# Recognition of a Bradyrhizobium DUF1488 protein by a minibinder

The target was a DUF1488 domain-containing protein from Bradyrhizobium.

Target sequence: MFLTYAGRASATRRAQTQTAKRPARGTCNLIGLTMIDFPNHSRSYDRTRHAVRFWGHDSAIEASFFIDEDALKRLQPGTHSSESGFLIAFDSNRDLICAAAAKKYVRGSRGSYDLLAGDF

Starting binder sequence: EEEILELIEDGKKEEALRLLDELAKTASPEQRAIIKQFAYFAKHIDRMSPEMRRANREYHERLAREWAAMQ

Predicted complex (target, then binder):
Amino acid sequence: MFLTYAGRASATRRAQTQTAKRPARGTCNLIGLTMIDFPNHSRSYDRTRHAVRFWGHDSAIEASFFIDEDALKRLQPGTHSSESGFLIAFDSNRDLICAAAAKKYVRGSRGSYDLLAGDF
Amino acid sequence: EEEILELIEDGKKEEALRLLDELAKTASPEQRAIIKQFAYFAKHIDRMSPEMRRANREYHERLAREWAAMQ
């Protein structure tokens, strides 16, 4: 799949933004490349863990992520301390949260990950 | 949109996707974003854990209300 978000009105030169068929040996440059995507926008507040759970997709594998309340309050100061307040904070900062989750993700390492305030 | 959610939960994936394709013909950009989420749910519900499925149901119920408010 062409990266729909990246390929649209992006100011990148169109020829340079075409899907790279280049043989990239050991692509250490992960800017613009991630091992995991977050097409599923749903999320769930976990009252016991004091966190919002969300899911990433890596091929046929789903990975669970939890972002705790303190991290959400760091991203959005003034967040109301309630389920709805934390979900609003999550939705308002989804791209940043998913980027941090992608950085923490290691294929084959674990089924779930925790994002803390220090990850932002 | 609640009707499509019921089709998805009942395992009627193909019918749900057909209705989503029909809705997409006249959808605004905001409506297309909603349609994409419903299509994702329809395509992947079989592999979702119970918690993931419940979170998706609740999220899509909210999206259905947003859709109705756009009318």

None of these binders was made or assayed, and every structure and binding effect is a computed prediction.

## 1. Lysine in place of Glu51

Lysine in place of the starting binder's Glu51 reduced predicted binding. The glutamate, on helix 4, had formed a salt bridge with target Arg53, despite lying near target Asp46. The candidate could not be placed reliably, but a positive charge facing the arginine probably turned attraction into repulsion. The starting design remained the current lead.

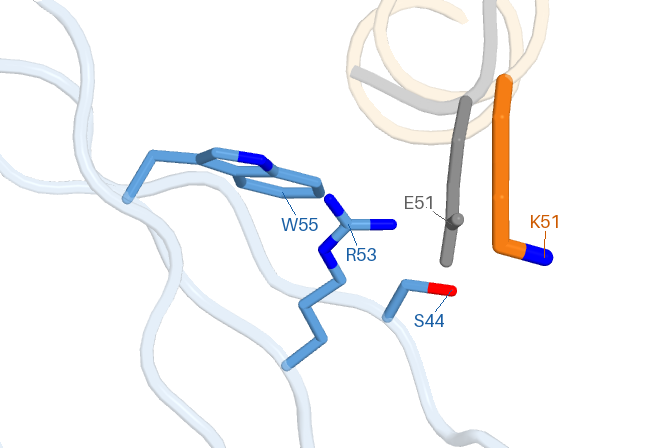
Lysine (orange) in place of Glu51 (gray), with target Ser44, Arg53 and Trp55 in blue. The close-ups each come from a single predicted structure, whose polar contacts are dashed; only those that persist from model to model count as bonds in the text.

## 2. Asparagine in place of Met52

With asparagine in place of Met52, predicted binding was essentially unchanged. Both helix 4 side chains rested against target Trp55 and Glu62, but the amide added hydrogen bonds to target Asn40 and Glu62. The binder shifted, bonding its Ser49 backbone to target Glu62 and losing the salt bridge to target Arg53. Gains and losses may have cancelled, and the mutation was not adopted.

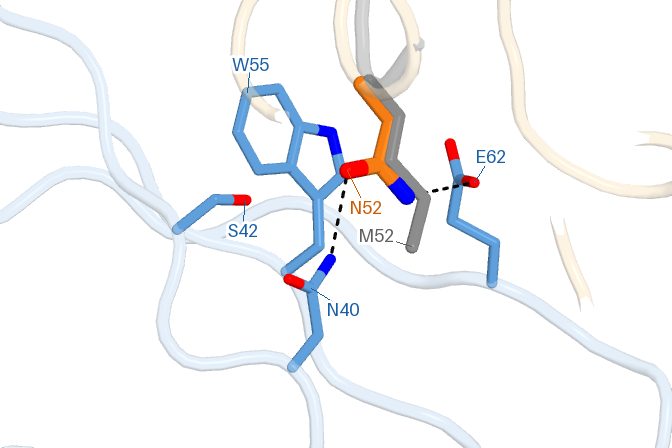
Asparagine in place of Met52, with target Asn40, Ser42, Trp55 and Glu62.

## 3. Glutamate in place of Arg62

Glutamate in place of binder Arg62 greatly improved predicted binding. The arginine had held a positive charge on helix 4 close to target Arg43, whereas glutamate formed a salt bridge with that residue. Removing the repulsion and supplying a complementary charge could both have helped. This candidate became the current lead.

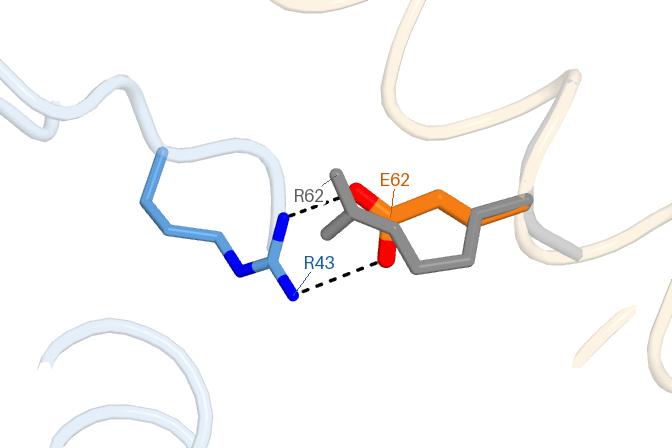
Glutamate in place of Arg62, with target Arg43.

## 4. Histidine in place of Arg47, aspartate in place of Glu62

Predicted binding was reduced when the binder carried histidine in place of Arg47 and aspartate in place of Glu62. Helix 3 lost a glancing contact with target Ala60, and helix 4 lost its salt bridge to target Arg43. Aspartate keeps the charge but may have been too short to reach, although the mutations were not separated. Neither was kept.

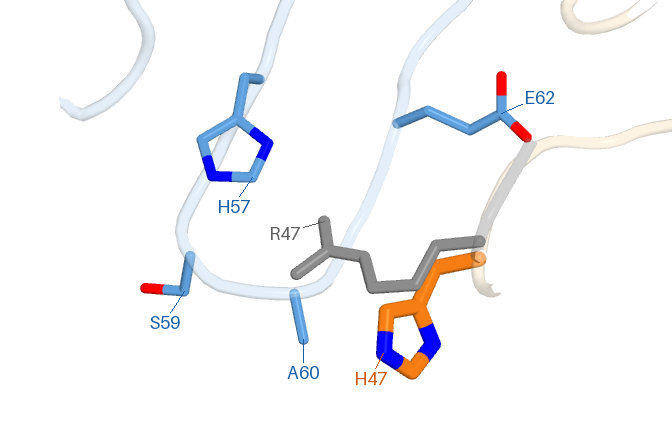
Histidine in place of Arg47, with target His57, Ser59, Ala60 and Glu62.

## 5. Aspartate in place of Asn56

Aspartate in place of Asn56 sharply reduced predicted binding and was rejected. The helix 4 asparagine had hydrogen-bonded to target Ser42, and aspartate bonded to both Ser42 and Asn40, so the contacts did not explain the loss. One possibility was the cost of stripping water from a charged group at the interface.

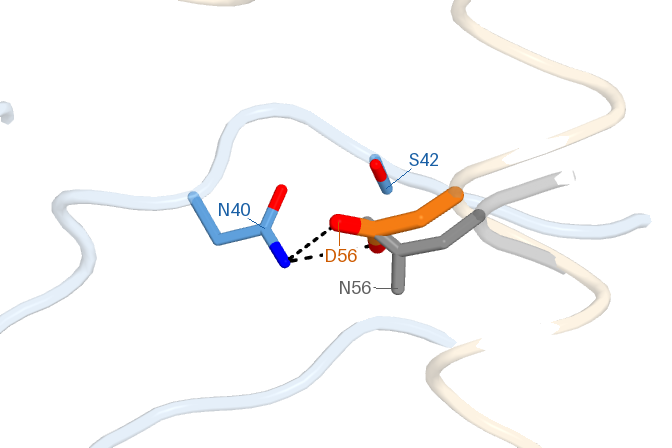
Aspartate in place of Asn56, with target Asn40 and Ser42.

## 6. Asparagine in place of Glu51, leucine in place of Asn56

This candidate combined asparagine in place of Glu51 with leucine in place of Asn56, and its predicted binding was greatly reduced. In the current lead, Glu51 only grazed target Arg53 and Trp55, while Asn56 hydrogen-bonded to target Ser42. Leucine's side chain cannot make that bond, but with paired mutations and no dependable bound model, the cause stayed uncertain. Both were dropped.

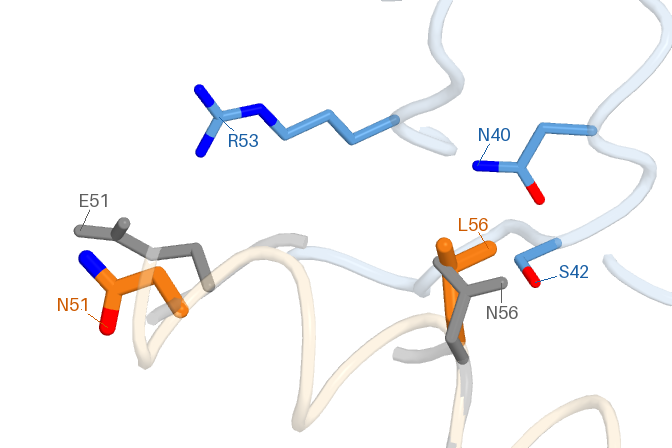
Leucine in place of Asn56 and asparagine in place of Glu51, with target Asn40, Ser42 and Arg53.

## 7. Leucine in place of Gln37, histidine in place of Arg47

Leucine in place of Gln37, together with histidine in place of Arg47, strongly reduced predicted binding. On helix 3, Gln37 had lain against target His41 and hydrogen-bonded to the backbone of target Pro39 and His41, while Arg47 had merely brushed target Ala60. Losing the amide seemed the likelier cause, though the candidate's placement was uncertain. The current lead stood.

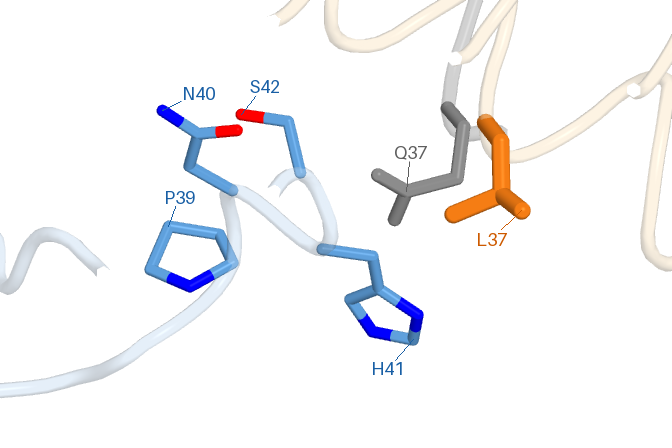
Leucine in place of Gln37, with target Pro39, Asn40, His41 and Ser42.

## 8. Asparagine in place of Met52, glutamate in place of Arg57

With asparagine in place of Met52 and glutamate in place of Arg57, predicted binding improved. Asn52 preserved the packing against target Trp55 and Glu62 while hydrogen-bonding to target Asn40 and Glu62. As the binder shifted, its Ser49 bonded to target Glu62 through backbone and side chain, and its Glu51 settled against target Arg53.

Binder position 57 had no lasting contact before or after, though an acid there might suit this arginine-rich target at a distance. Asn52 alone had been neutral in an earlier background, so this comparison could not apportion the credit. Both mutations passed into the current lead.

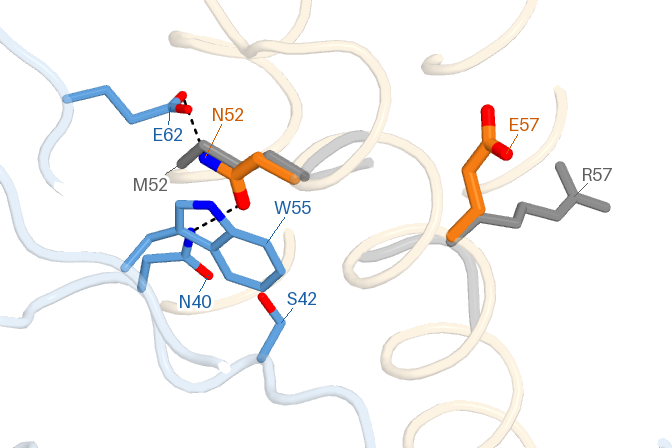
Asparagine in place of Met52 and glutamate in place of Arg57, with target Asn40, Ser42, Trp55 and Glu62.

## 9. Tryptophan in place of Glu62

Tryptophan in place of binder Glu62 reduced predicted binding. The salt bridge to target Arg43 disappeared, the binder moved, and the indole found no stable partner. An aromatic ring can stack against arginine, but here it apparently offered no substitute for the negative charge. Glutamate was retained.

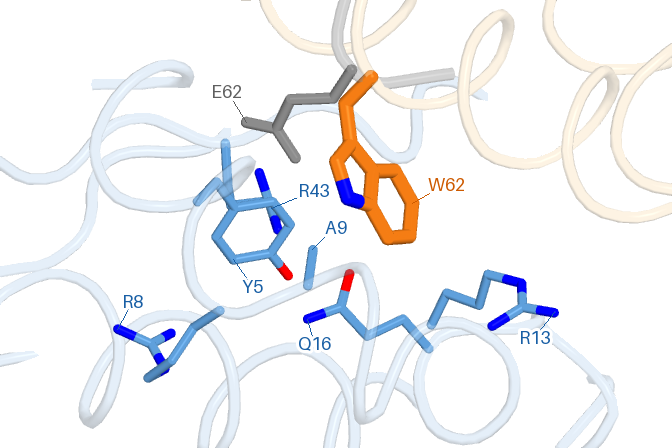
Tryptophan in place of binder Glu62, with target residues including Tyr5, Arg13 and Arg43.

## 10. Tyrosine in place of Gln37

Predicted binding was greatly reduced by tyrosine in place of Gln37, and the candidate was discarded. No trustworthy bound arrangement emerged. Tyrosine can form hydrogen bonds, but its bulky, rigid ring probably could not reproduce the fit of the glutamine amide against the backbone of target Pro39 and His41.

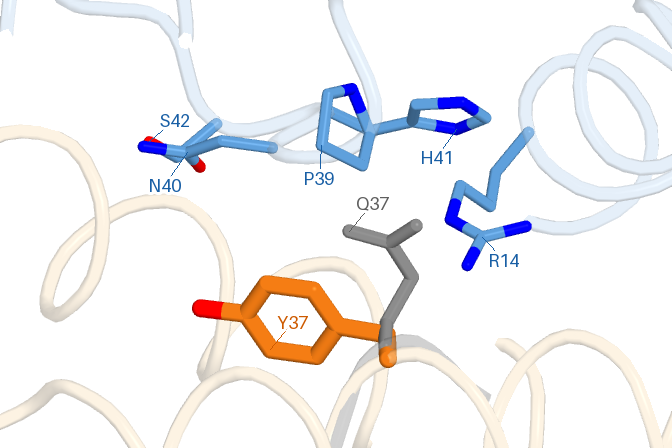
Tyrosine in place of Gln37, with target Arg14, Pro39, Asn40, His41 and Ser42.

## 11. Isoleucine in place of Arg65, tyrosine in place of Glu66

Isoleucine in place of Arg65 and tyrosine in place of Glu66 left predicted binding about the same. The original residues, late in helix 4, had made marginal contact with target Tyr5 and Ser10, respectively. The binder shifted and neither replacement engaged the target steadily, so little seemed lost or gained. The pair was not carried forward.

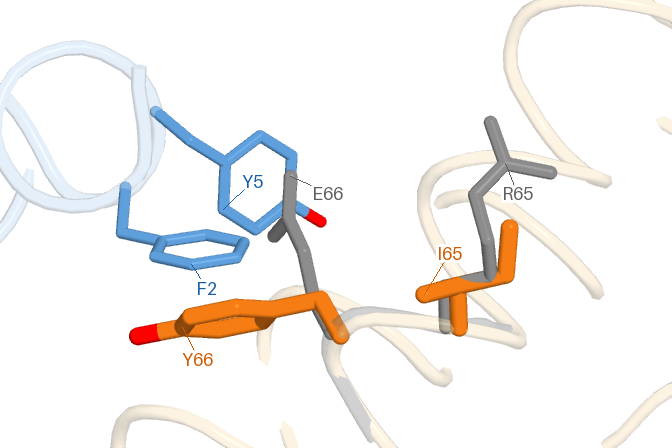
Tyrosine in place of Glu66 and isoleucine in place of Arg65, with target Phe2 and Tyr5.

## 12. Serine in place of Gln37, leucine in place of Asn52

Pairing serine in place of Gln37 with leucine in place of Asn52 severely reduced predicted binding. Serine, presumably too short, lost the bonds to the target backbone. Leucine still lay against target Trp55 and Glu62 but lacked asparagine's hydrogen bonds. The binder also moved, breaking a bond between its Tyr40 and target His57. Either mutation could have contributed, and neither was kept.

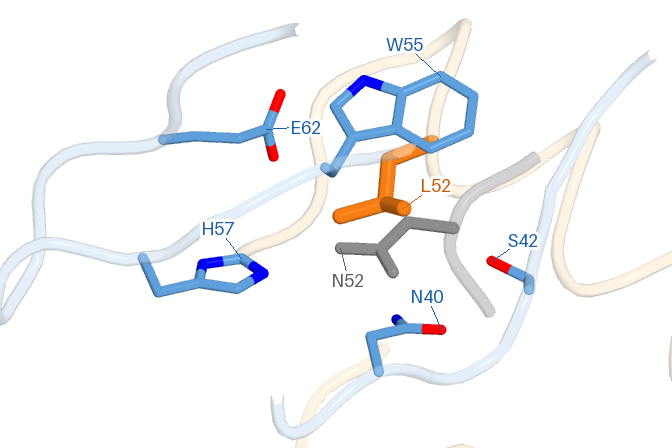
Leucine in place of Asn52, with target Asn40, Ser42, Trp55, His57 and Glu62.

## 13. Valine in place of Glu51

With valine in place of Glu51, predicted binding was reduced. Glutamate had leaned on target Arg53, and valine, in a shifted complex, touched both Arg53 and Trp55. Packing therefore did not account for the result. A negative charge near the arginine may have mattered even without a salt bridge, and Glu51 stayed.

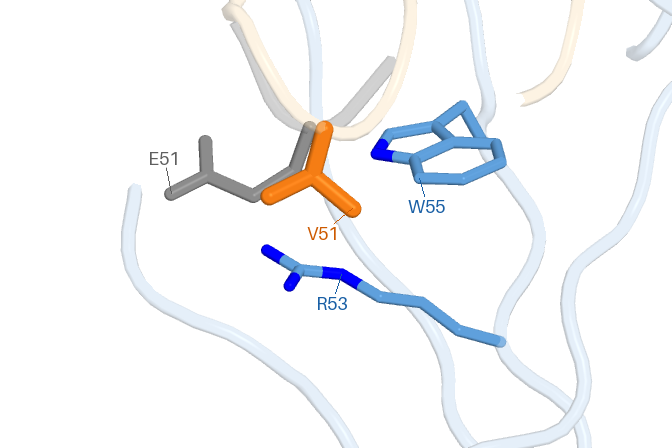
Valine in place of Glu51, with target Arg53 and Trp55.

## 14. Tyrosine in place of Met48, glycine in place of Glu51

A candidate with tyrosine in place of Met48 and glycine in place of Glu51 showed much reduced predicted binding and was set aside. Met48, in the loop before helix 4, had skimmed target Asn40 and Glu62. The new contacts could not be modelled reliably. Tyrosine might have crowded the loop, while glycine removed the side chain facing target Arg53 and could have loosened the helix.

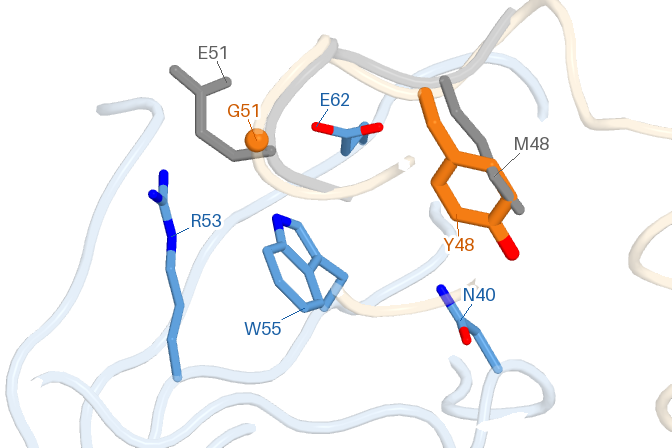
Tyrosine in place of Met48 and glycine in place of Glu51, with target Asn40, Arg53, Trp55 and Glu62.

## 15. Phenylalanine in place of Tyr59

Phenylalanine in place of Tyr59 improved predicted binding. The helix 4 ring stayed against target His41, Ser42 and Arg43 and, as the binder shifted, also met target Tyr5. Shedding the hydroxyl may have allowed better nonpolar packing, enough to outweigh the loss of the salt bridge between binder Glu62 and target Arg43. This candidate took over as the current lead.

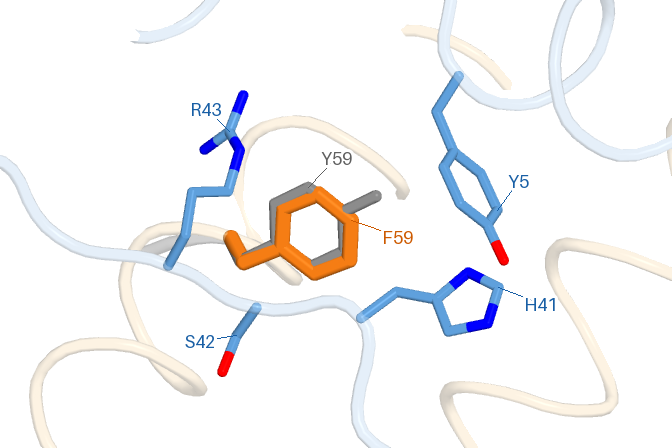
Phenylalanine in place of Tyr59, with target Tyr5, His41, Ser42 and Arg43.

## 16. Methionine in place of Asn52

Methionine in place of Asn52 reduced predicted binding. Packing against target Trp55 and Glu62 persisted, but the hydrogen bonds from binder positions 52 and 49 vanished, as did the contact of binder His44 with target His57. The salt bridge to target Arg43 returned without making up the difference. This single reversion supported a role for the polar network around Asn52, which was retained.

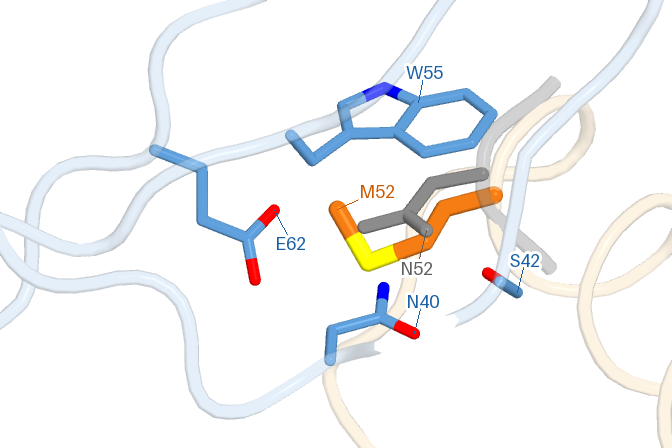
Methionine in place of Asn52, with target Asn40, Ser42, Trp55 and Glu62.

## 17. Tyrosine in place of Phe41

Predicted binding was effectively unchanged with tyrosine in place of binder Phe41. Neither ring at this helix 3 position made sustained contact with the target, so the added hydroxyl apparently had nothing to recognize. The current lead kept its phenylalanine.

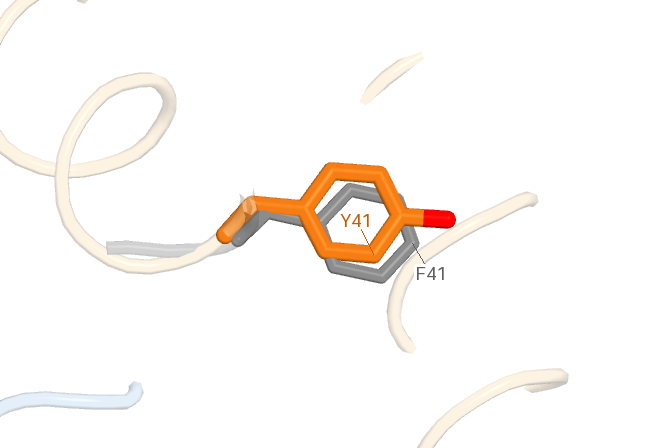
Tyrosine in place of Phe41, with no target residue near enough to be drawn.

## 18. Glutamate in place of Tyr40

Glutamate in place of binder Tyr40 greatly reduced predicted binding and was not adopted. The helix 3 tyrosine had covered target Pro39, Asn40 and His57 and hydrogen-bonded to the histidine. The candidate had no well-defined bound position, but a flexible, charged side chain was probably a poor replacement for that broad aromatic surface.

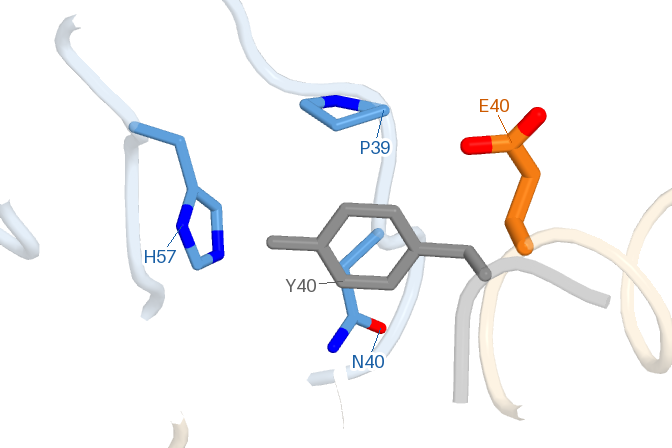
Glutamate in place of Tyr40, with target Pro39, Asn40 and His57.

## The final design and the target's preferences

Candidate 15 was the best overall, with predicted binding greatly improved over the start. It carried asparagine in place of Met52, glutamate in place of both Arg57 and Arg62, and phenylalanine in place of Tyr59.

Final binder sequence: EEEILELIEDGKKEEALRLLDELAKTASPEQRAIIKQFAYFAKHIDRMSPENRRANEEFHEELAREWAAMQ

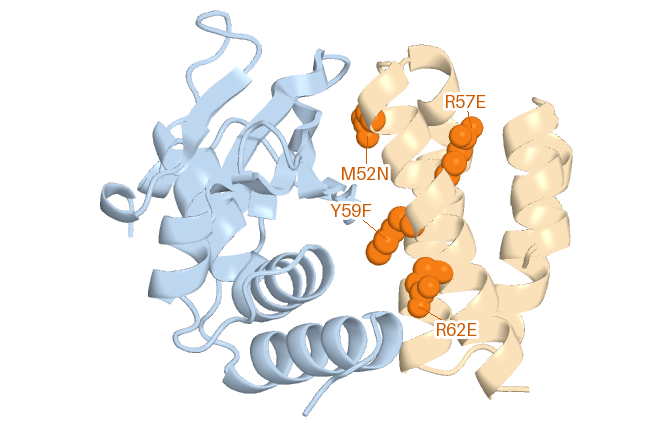
The final complex, with the target pale blue, the binder pale orange and the side chains that differ from the start as orange spheres.

The predictions favored a binder that gripped the target loop from Pro39 to Arg43 with neutral amides and aromatic rings. On helix 3, this meant Gln37 for backbone hydrogen bonds and Tyr40 for packing and a bond to target His57. On helix 4, it meant Asn52 between target Asn40 and Glu62, Asn56 beside target Asn40 and Ser42, and Phe59 against the loop and target Tyr5. Glutamates were preferred at binder positions 51 and 62, near target Arg53 and Arg43, although neither salt bridge persisted in the final model.

The predictions disfavored positive charges facing those arginines, hydrophobic replacements for the two glutamates, acids at binder positions 40 and 56, and every tested replacement of Gln37. The mutations tried at binder positions 41, 65 and 66 made little predicted difference.